Side-chain replacements in a minibinder against aspartate ammonia-lyase

The site on bacterial aspartate ammonia-lyase posed a mixed chemical problem. Its strands and loops placed nonpolar side chains among hydroxyls, amides, lysines and exposed backbone, so a binder had to cover the greasy patches without depriving the polar groups of partners. All structures and binding effects described here were computed, and would need to be confirmed by experiment.

Target sequence: MSKGLNNKLAGQVGEFLVCAELGRRGYIATSFTGNVPEFDLIVADNSLKTLPVQVKTSRGISWPTSANLWINIEIDEENRRQIDGGNHSIPNPDLIYVCVLLAMPDTDQKDRFFILKKSDLQNICANNYREFISKHSWRRPRNFRSLDNRYYASDLEPHENNWELFSEQLALK

Starting binder sequence: MSSTYSSEEIIRYFIEDFRQDQRQLREAAKGYSEEQYQAELEKLKAAYMKIVDAHDALGGKREAADILRRFLRRYR

Structure prediction before any mutation:
Amino acid sequence: MSKGLNNKLAGQVGEFLVCAELGRRGYIATSFTGNVPEFDLIVADNSLKTLPVQVKTSRGISWPTSANLWINIEIDEENRRQIDGGNHSIPNPDLIYVCVLLAMPDTDQKDRFFILKKSDLQNICANNYREFISKHSWRRPRNFRSLDNRYYASDLEPHENNWELFSEQLALK
Amino acid sequence: MSSTYSSEEIIRYFIEDFRQDQRQLREAAKGYSEEQYQAELEKLKAAYMKIVDAHDALGGKREAADILRRFLRRYR
């Protein structure tokens, strides 16, 4: 049997699942269809205080990312290495991410949800990349310009089912 | 669904949050034509309109919902 989902459909499924989970918890959640700002949902409580939300969906155990989203990486063309310019300054560090692992059909697995701030994801991705690239003396094998990276469900486990982040962030408003 | 906040408080919170997202939209849309910016703004207004409609349908404060719908429709 084929997987039955392509990446676009998987993303839609992830968004619907997040909306359903938030609805069970008493929130109003709606899709945002705009290109900017970069988020997928707007979520409101019963007092119409709102939060934007970004959803990232995976059908595996990991999500793709780029080190340049999280770290200011400079390419040293002459020495064929990368230079760590420090963490990238992000303007919306409190933006809530919900990372979704979709359960495979015909399994006993459940969909899994990890709820964290963009700043928490930055720390995870930045630490992972620095650990990886330092083992290679800041030279990527094969392509020294590559910034490709991934983060894994195991990296996000401290944030699994942290739905209270929504009420915590709404309370600060 | 019932809120412990007055209609005035609900209106204030909603408008503050909308304005915050609108400011981020304007920043992210630097380099857009005004027509392009207005098209993106309409998408943000539409999302917020759905939130007001859902709140009203769930038994929220009708006076606040009516005011917020007018605010969104007129916002430029």

The 76-residue binder met the site with two helices and adjoining loops. In each round, a script made several replacements in the baseline, the best design up to that point, so no outcome could be assigned to one replacement alone.

Round 1 changed tyrosine 13 to glutamate and lysine 43 to threonine, leaving the binder far less likely to bind, by the model. On the first helix, Tyr13 had rested against target Lys49, which the glutamate hardly reached despite its complementary charge. On the second, Thr43 kept target Gly34 and added Phe32, but the binder's N-terminal loop lost hydrogen bonds to target Asn46 and Ser47. These losses may have outweighed the new packing.

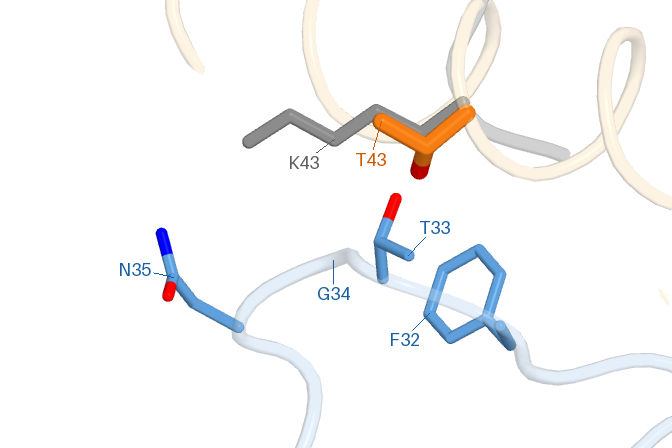
Lysine 43 to threonine, with the old side chain gray, the new one orange, and target Phe32, Thr33, Gly34 and Asn35 blue. Each close-up shows one of several predicted models, with close polar atoms joined by dashes; only those that persist from model to model count as bonds in the text.

Round 2 combined phenylalanine 14 to isoleucine, tyrosine 32 to leucine and isoleucine 51 to tyrosine. The model judged binding much less likely. The original residues had covered target Leu48, Val36, and the Thr30 and Ile42 pair, respectively. The variant could not be placed reliably, so crowding of the strands by the larger Tyr51 remained only a possibility.

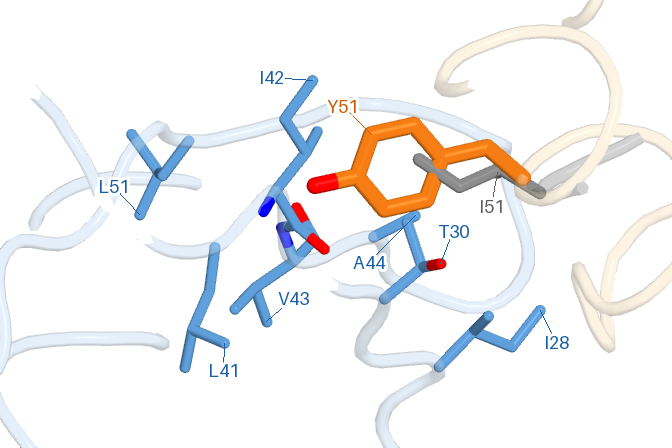
Isoleucine 51 to tyrosine, laid onto the baseline pose near target Ile28, Thr30, Ile42 and Ala44.

In round 3, lysine 43 to glutamine and isoleucine 51 to leucine also made predicted binding far less likely. Lys43 had lain against target Gly34, and Ile51 against target Thr30 and Ile42. Leucine preserves the size and greasiness of isoleucine but moves its branch, so shape may have mattered, although no dependable complex emerged to show this.

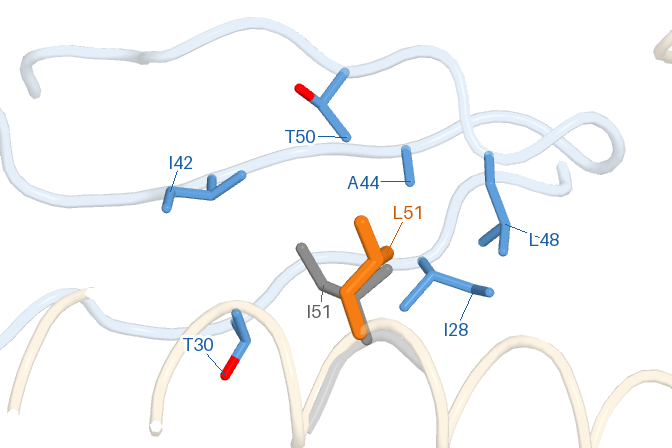
Isoleucine 51 to leucine, laid onto the baseline pose near target Thr30, Ile42 and Leu48.

Round 4 changed tyrosine 48 to isoleucine and isoleucine 51 to valine, and the design was much less likely to bind in the model. Binder Tyr48 had contacted target Ile42 and hydrogen-bonded to Thr50. The variant's position was uncertain, but both replacements shrank side chains facing target Ile42, and one removed the bonding hydroxyl.

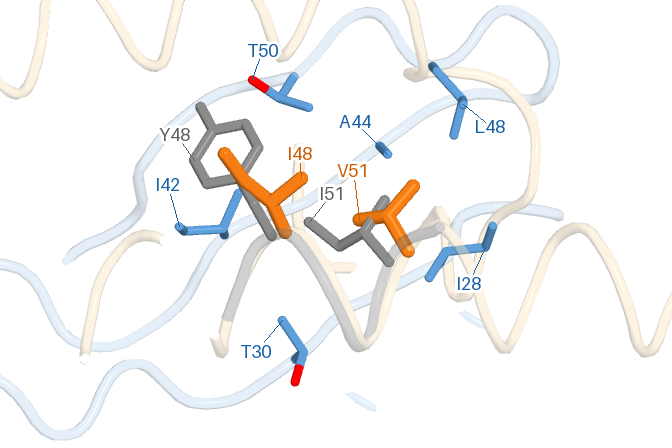
Tyrosine 48 to isoleucine and isoleucine 51 to valine, laid onto the baseline pose near target Thr30, Ile42 and Thr50.

Round 5 paired lysine 43 to histidine with leucine 44 to phenylalanine. The modelled likelihood of binding fell sharply. His43 added a hydrogen bond to target Thr33, and Phe44 reached target Phe39 as well as Phe32. Elsewhere, binder Tyr48 lost its bond to target Thr50, and binder Gln24 left target Pro37. The new rings may have made their contacts at the expense of more useful ones.

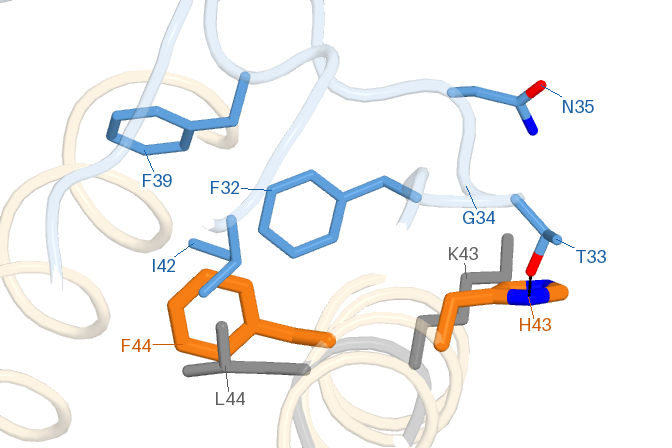
Lysine 43 to histidine and leucine 44 to phenylalanine, with target Phe32, Thr33, Gly34 and Phe39.

Round 6 introduced alanine 29 to phenylalanine, lysine 43 to arginine and leucine 58 to methionine, giving a design far less likely to bind, by the model. Phe29 settled against target Val36, Arg43 added target Phe32, and Met58 stayed on target Ile28. However, binder Gln24 and Leu25 lost target Pro37, and binder Ala28 lost target Val36. The added bulk possibly disturbed the seating of the first helix on this loop.

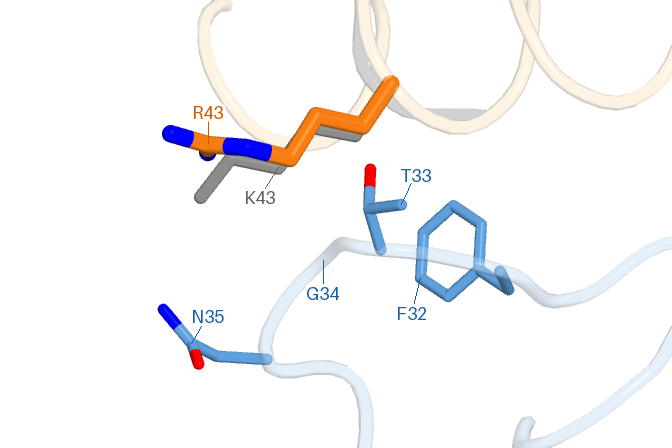
Lysine 43 to arginine, with target Phe32, Thr33, Gly34 and Asn35.

Round 7 changed aspartate 17 to leucine, leucine 25 to glutamate and alanine 47 to phenylalanine. Binding was computed to be much less likely. Asp17 had hydrogen-bonded to target Thr50 and formed a salt bridge with Lys173, neither of which a leucine side chain can do. Glu25 put a charge where leucine had covered target Val36 and Pro37, and Phe47 needed room near target Thr30 and Phe32. Without a trustworthy structure, these explanations stayed tentative.

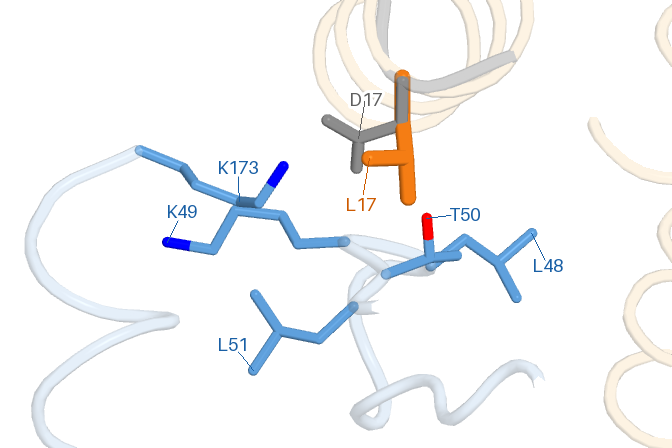
Aspartate 17 to leucine, laid onto the baseline pose near target Lys49, Thr50 and Lys173.

In round 8, tyrosine 13 to leucine and tyrosine 48 to arginine made the design less likely to bind, by the model. Leu13 gave up the contact with target Lys49, and the binder's N-terminal bonds to target Asn46 and Ser47 disappeared. Arg48 retained both the packing against target Ile42 and the bond to Thr50, though a flexible, charged chain may have suited that patch less than a ring.

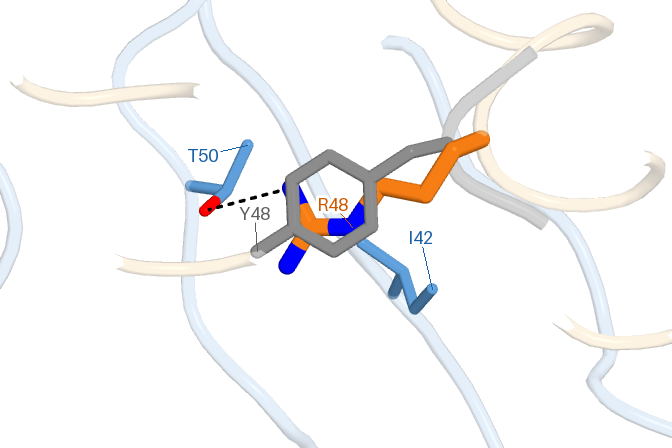
Tyrosine 48 to arginine, with target Ile42 and Thr50.

Round 9 changed tyrosine 13 to asparagine and lysine 50 to arginine. The model found this design more likely to bind, and it became the baseline. Asn13 stayed against target Lys49 while hydrogen-bonding to the side chain and backbone of Ser47. Whereas Lys50 had only grazed target Thr30, Arg50 bonded to it and to the backbone of Ser31, as the several donors of a guanidinium group allow. These bonds plausibly outweighed those lost by binder Ser2 and Ser3.

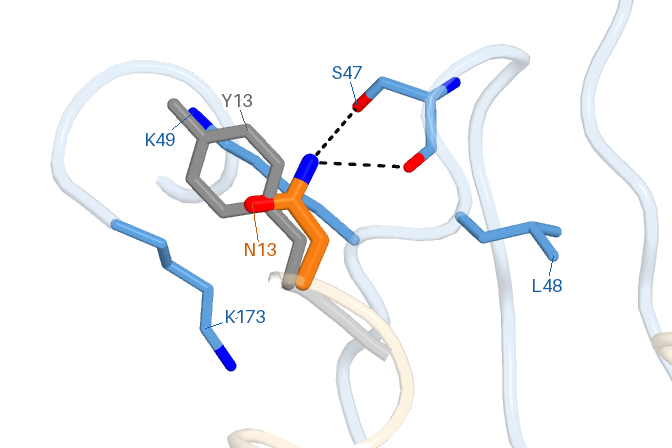
Tyrosine 13 to asparagine, with target Ser47, Leu48, Lys49 and Lys173.

Round 10 combined isoleucine 10 to tyrosine, leucine 25 to valine and alanine 47 to methionine, and predicted binding became far less likely. Met47 pressed against target Thr30, Ser31, Phe32 and Ile42, which alanine had scarcely reached. Yet Tyr10 lost target Leu48, Val25 largely withdrew from target Val36 and Pro37, and binder Asn13 lost its bond to the side chain of target Ser47. Filling one space apparently did not repay uncovering nonpolar surface elsewhere.

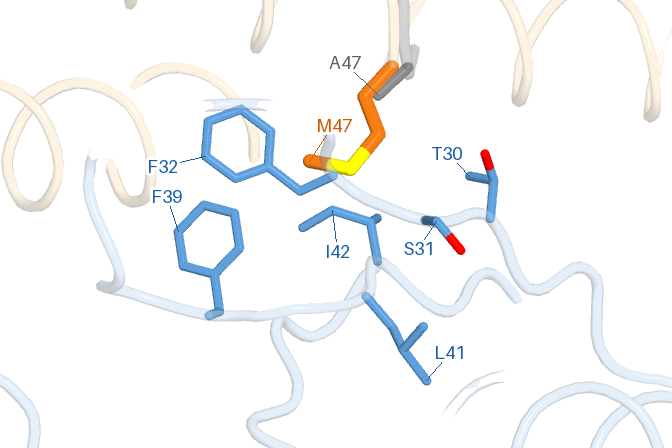
Alanine 47 to methionine, with target Thr30, Ser31, Phe32 and Ile42.

Round 11 introduced aspartate 17 to threonine, glutamate 40 to aspartate and alanine 54 to glutamate. By the model, the variant was about as likely to bind as the baseline, which was retained. Thr17 lacked the salt bridge to target Lys173 but hydrogen-bonded to Thr50. Asp40 bonded to the backbone of target Asn35 and Val36, where glutamate had bonded to Asn35 alone, and Glu54 remained against target Ile28. Gains seemed to balance losses, which included packing by binder Leu25 and Ala28.

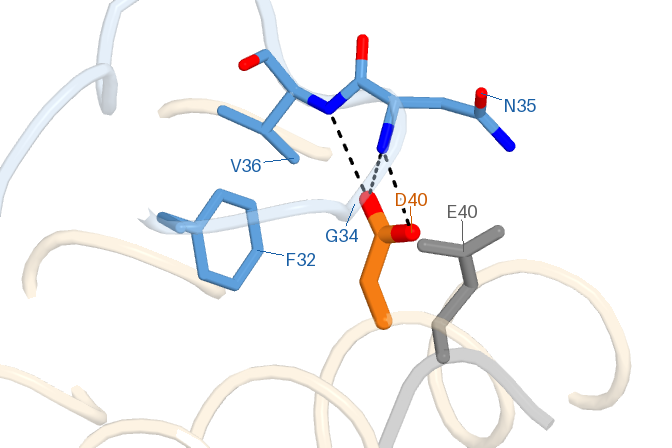
Glutamate 40 to aspartate, with target Phe32, Gly34, Asn35 and Val36.

Round 12 changed methionine 1 to phenylalanine, serine 2 to proline and tyrosine 5 to leucine. Binding became more likely in the model, and all three replacements were carried forward. The first two residues of this loop had made no lasting contact in the baseline. Now Phe1 lay against target Ile28 and Asn46, bonding to the latter through its own backbone, while Leu5 kept target Ser47. Pro2 only brushed the target, but may have helped by stiffening the loop.

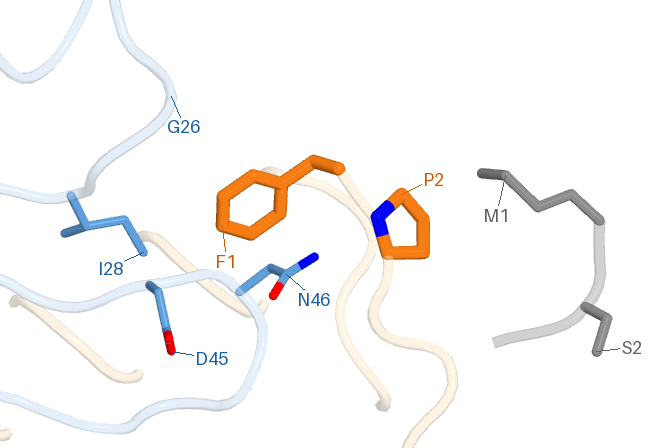
Methionine 1 to phenylalanine and serine 2 to proline, with the old binder laid onto the new pose near target Gly26, Ile28, Asp45 and Asn46.

In round 13, tyrosine 32 to arginine and tyrosine 48 to asparagine lowered the computed likelihood of binding. Arg32 contacted target Pro37 instead of Val36, which binder Leu25 and Ala28 also left. The short Asn48 hardly reached target Ile42 and made no bond to Thr50, suggesting that polarity could not substitute for tyrosine's reach and flat surface.

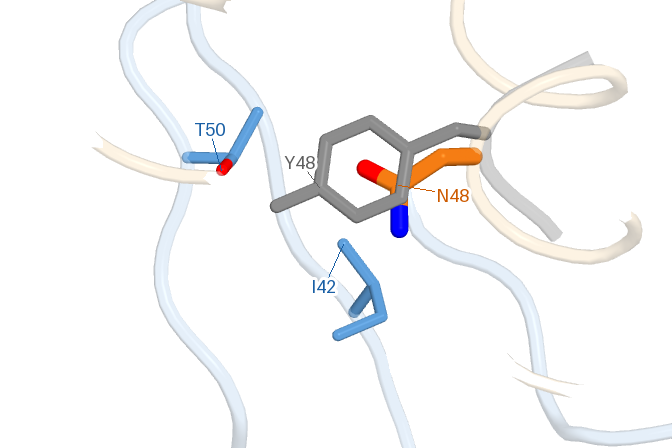
Tyrosine 48 to asparagine, with target Ile42 and Thr50.

Round 14 paired asparagine 13 to leucine with isoleucine 51 to methionine, and the model rated the design less likely to bind. Leu13 still touched target Lys49 but lost the bond to the Ser47 backbone. Met51 left target Thr30 and stretched across Ile42, Val43, Ala44, Leu48 and Thr50, while binder Tyr48 lost its packing against that last residue. The wider reach apparently failed to compensate.

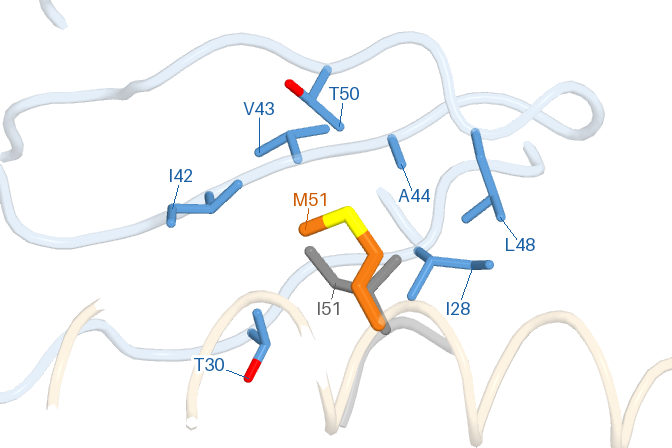
Isoleucine 51 to methionine, with target Thr30, Ile42, Val43, Ala44, Leu48 and Thr50.

Round 15 changed glutamate 40 to asparagine, tyrosine 48 to glutamate and arginine 50 to asparagine. The result was far less likely to bind, by the model. All three positions lost their hydrogen bonds, respectively to target Asn35, to Thr50, and to Thr30 and Ser31. The binder also shifted on the target, consistent with its second helix losing several anchors at once.

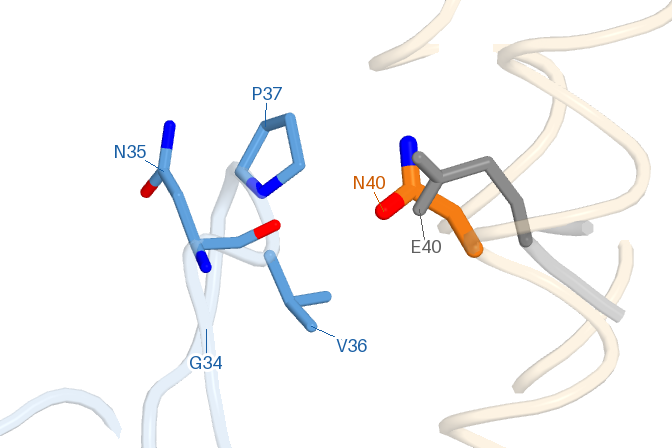
Glutamate 40 to asparagine, with target Gly34, Asn35, Val36 and Pro37.

In round 16, aspartate 17 to glycine and histidine 55 to tyrosine left the modelled likelihood of binding essentially unchanged, and the baseline stood. Gly17 lost the interactions with target Thr50 and Lys173. Tyr55 kept target Leu48 but gave up Ile28 and the bond to Asn46. New hydrogen bonds may have compensated, from binder Gln20 to target Lys173 and between the backbones of binder Phe14 and target Leu48.

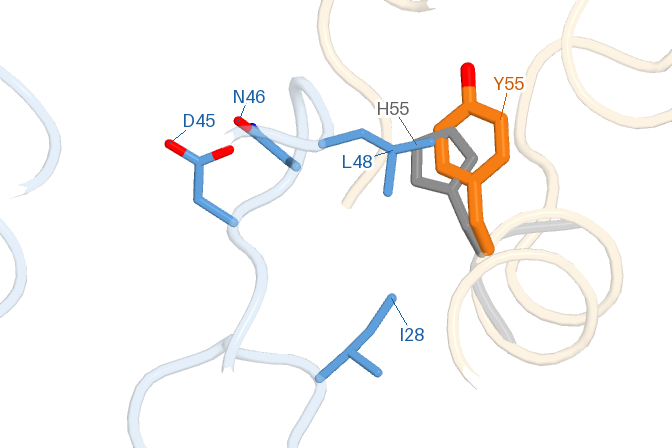
Histidine 55 to tyrosine, with target Ile28, Asp45, Asn46 and Leu48.

Round 17 combined serine 3 to threonine, arginine 50 to leucine and isoleucine 51 to valine. The model made this design much less likely to bind. Leu50 touched target Thr30 but could not reproduce arginine's bonds to it and Ser31. Val51 kept only target Ile42, and Thr3 only target Asn46. A loosened hold around target Thr30 was a plausible cause.

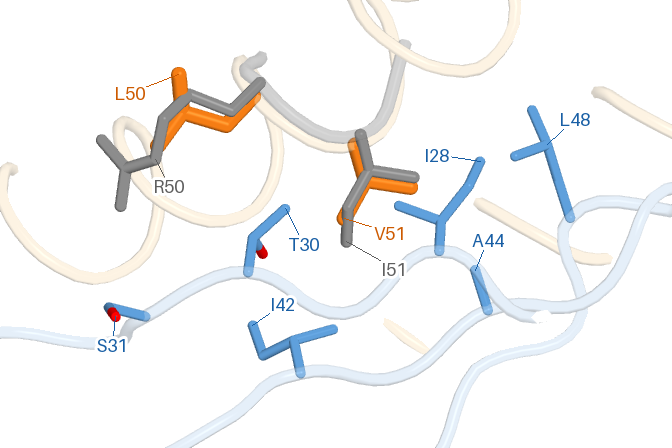
Arginine 50 to leucine and isoleucine 51 to valine, with target Thr30, Ser31 and Ile42.

The best design overall came from round 12. It carried methionine 1 to phenylalanine, serine 2 to proline, tyrosine 5 to leucine, tyrosine 13 to asparagine and lysine 50 to arginine. By the model, it was more likely to bind than the starting design, and its interface was predicted with confidence.

Final binder sequence: FPSTLSSEEIIRNFIEDFRQDQRQLREAAKGYSEEQYQAELEKLKAAYMRIVDAHDALGGKREAADILRRFLRRYR

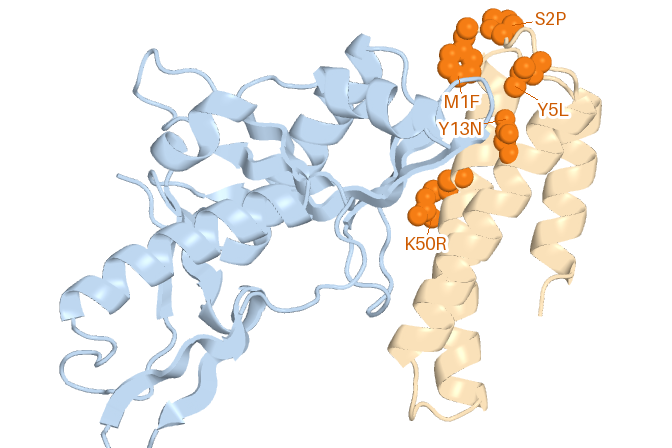
The final complex, with the target pale blue, the binder pale orange, and side chains that differ from the start as orange spheres.

Within the limits of grouped replacements, the predictions favored a binder with closely fitted nonpolar packing flanked by hydrogen bonds. On the target's strands, this meant a branched Ile51 over Thr30 and Ile42, a Tyr48 ring and hydroxyl spanning Ile42 and Thr50, and nonpolar Ile10 and Phe14 over Leu48. Binder Leu25 and Tyr32 covered the target loop around Val36, and an aromatic Phe1 reached target Ile28 and Asn46. The favored polar residues all engaged target backbone: Asn13 at Ser47, Arg50 at Ser31, and an acidic residue 40 at Asn35.

Binder positions 17, 54 and 55 tolerated some change when other contacts formed. The predictions disfavored every design that replaced binder Lys43, Tyr48 or Ile51, although the modest contact of Lys43 did not explain its pattern. They also disfavored designs that removed Arg50, or replaced Leu25 while enlarging Ala47. Larger side chains that gained contacts while established ones were lost repeatedly accompanied a lower predicted likelihood of binding.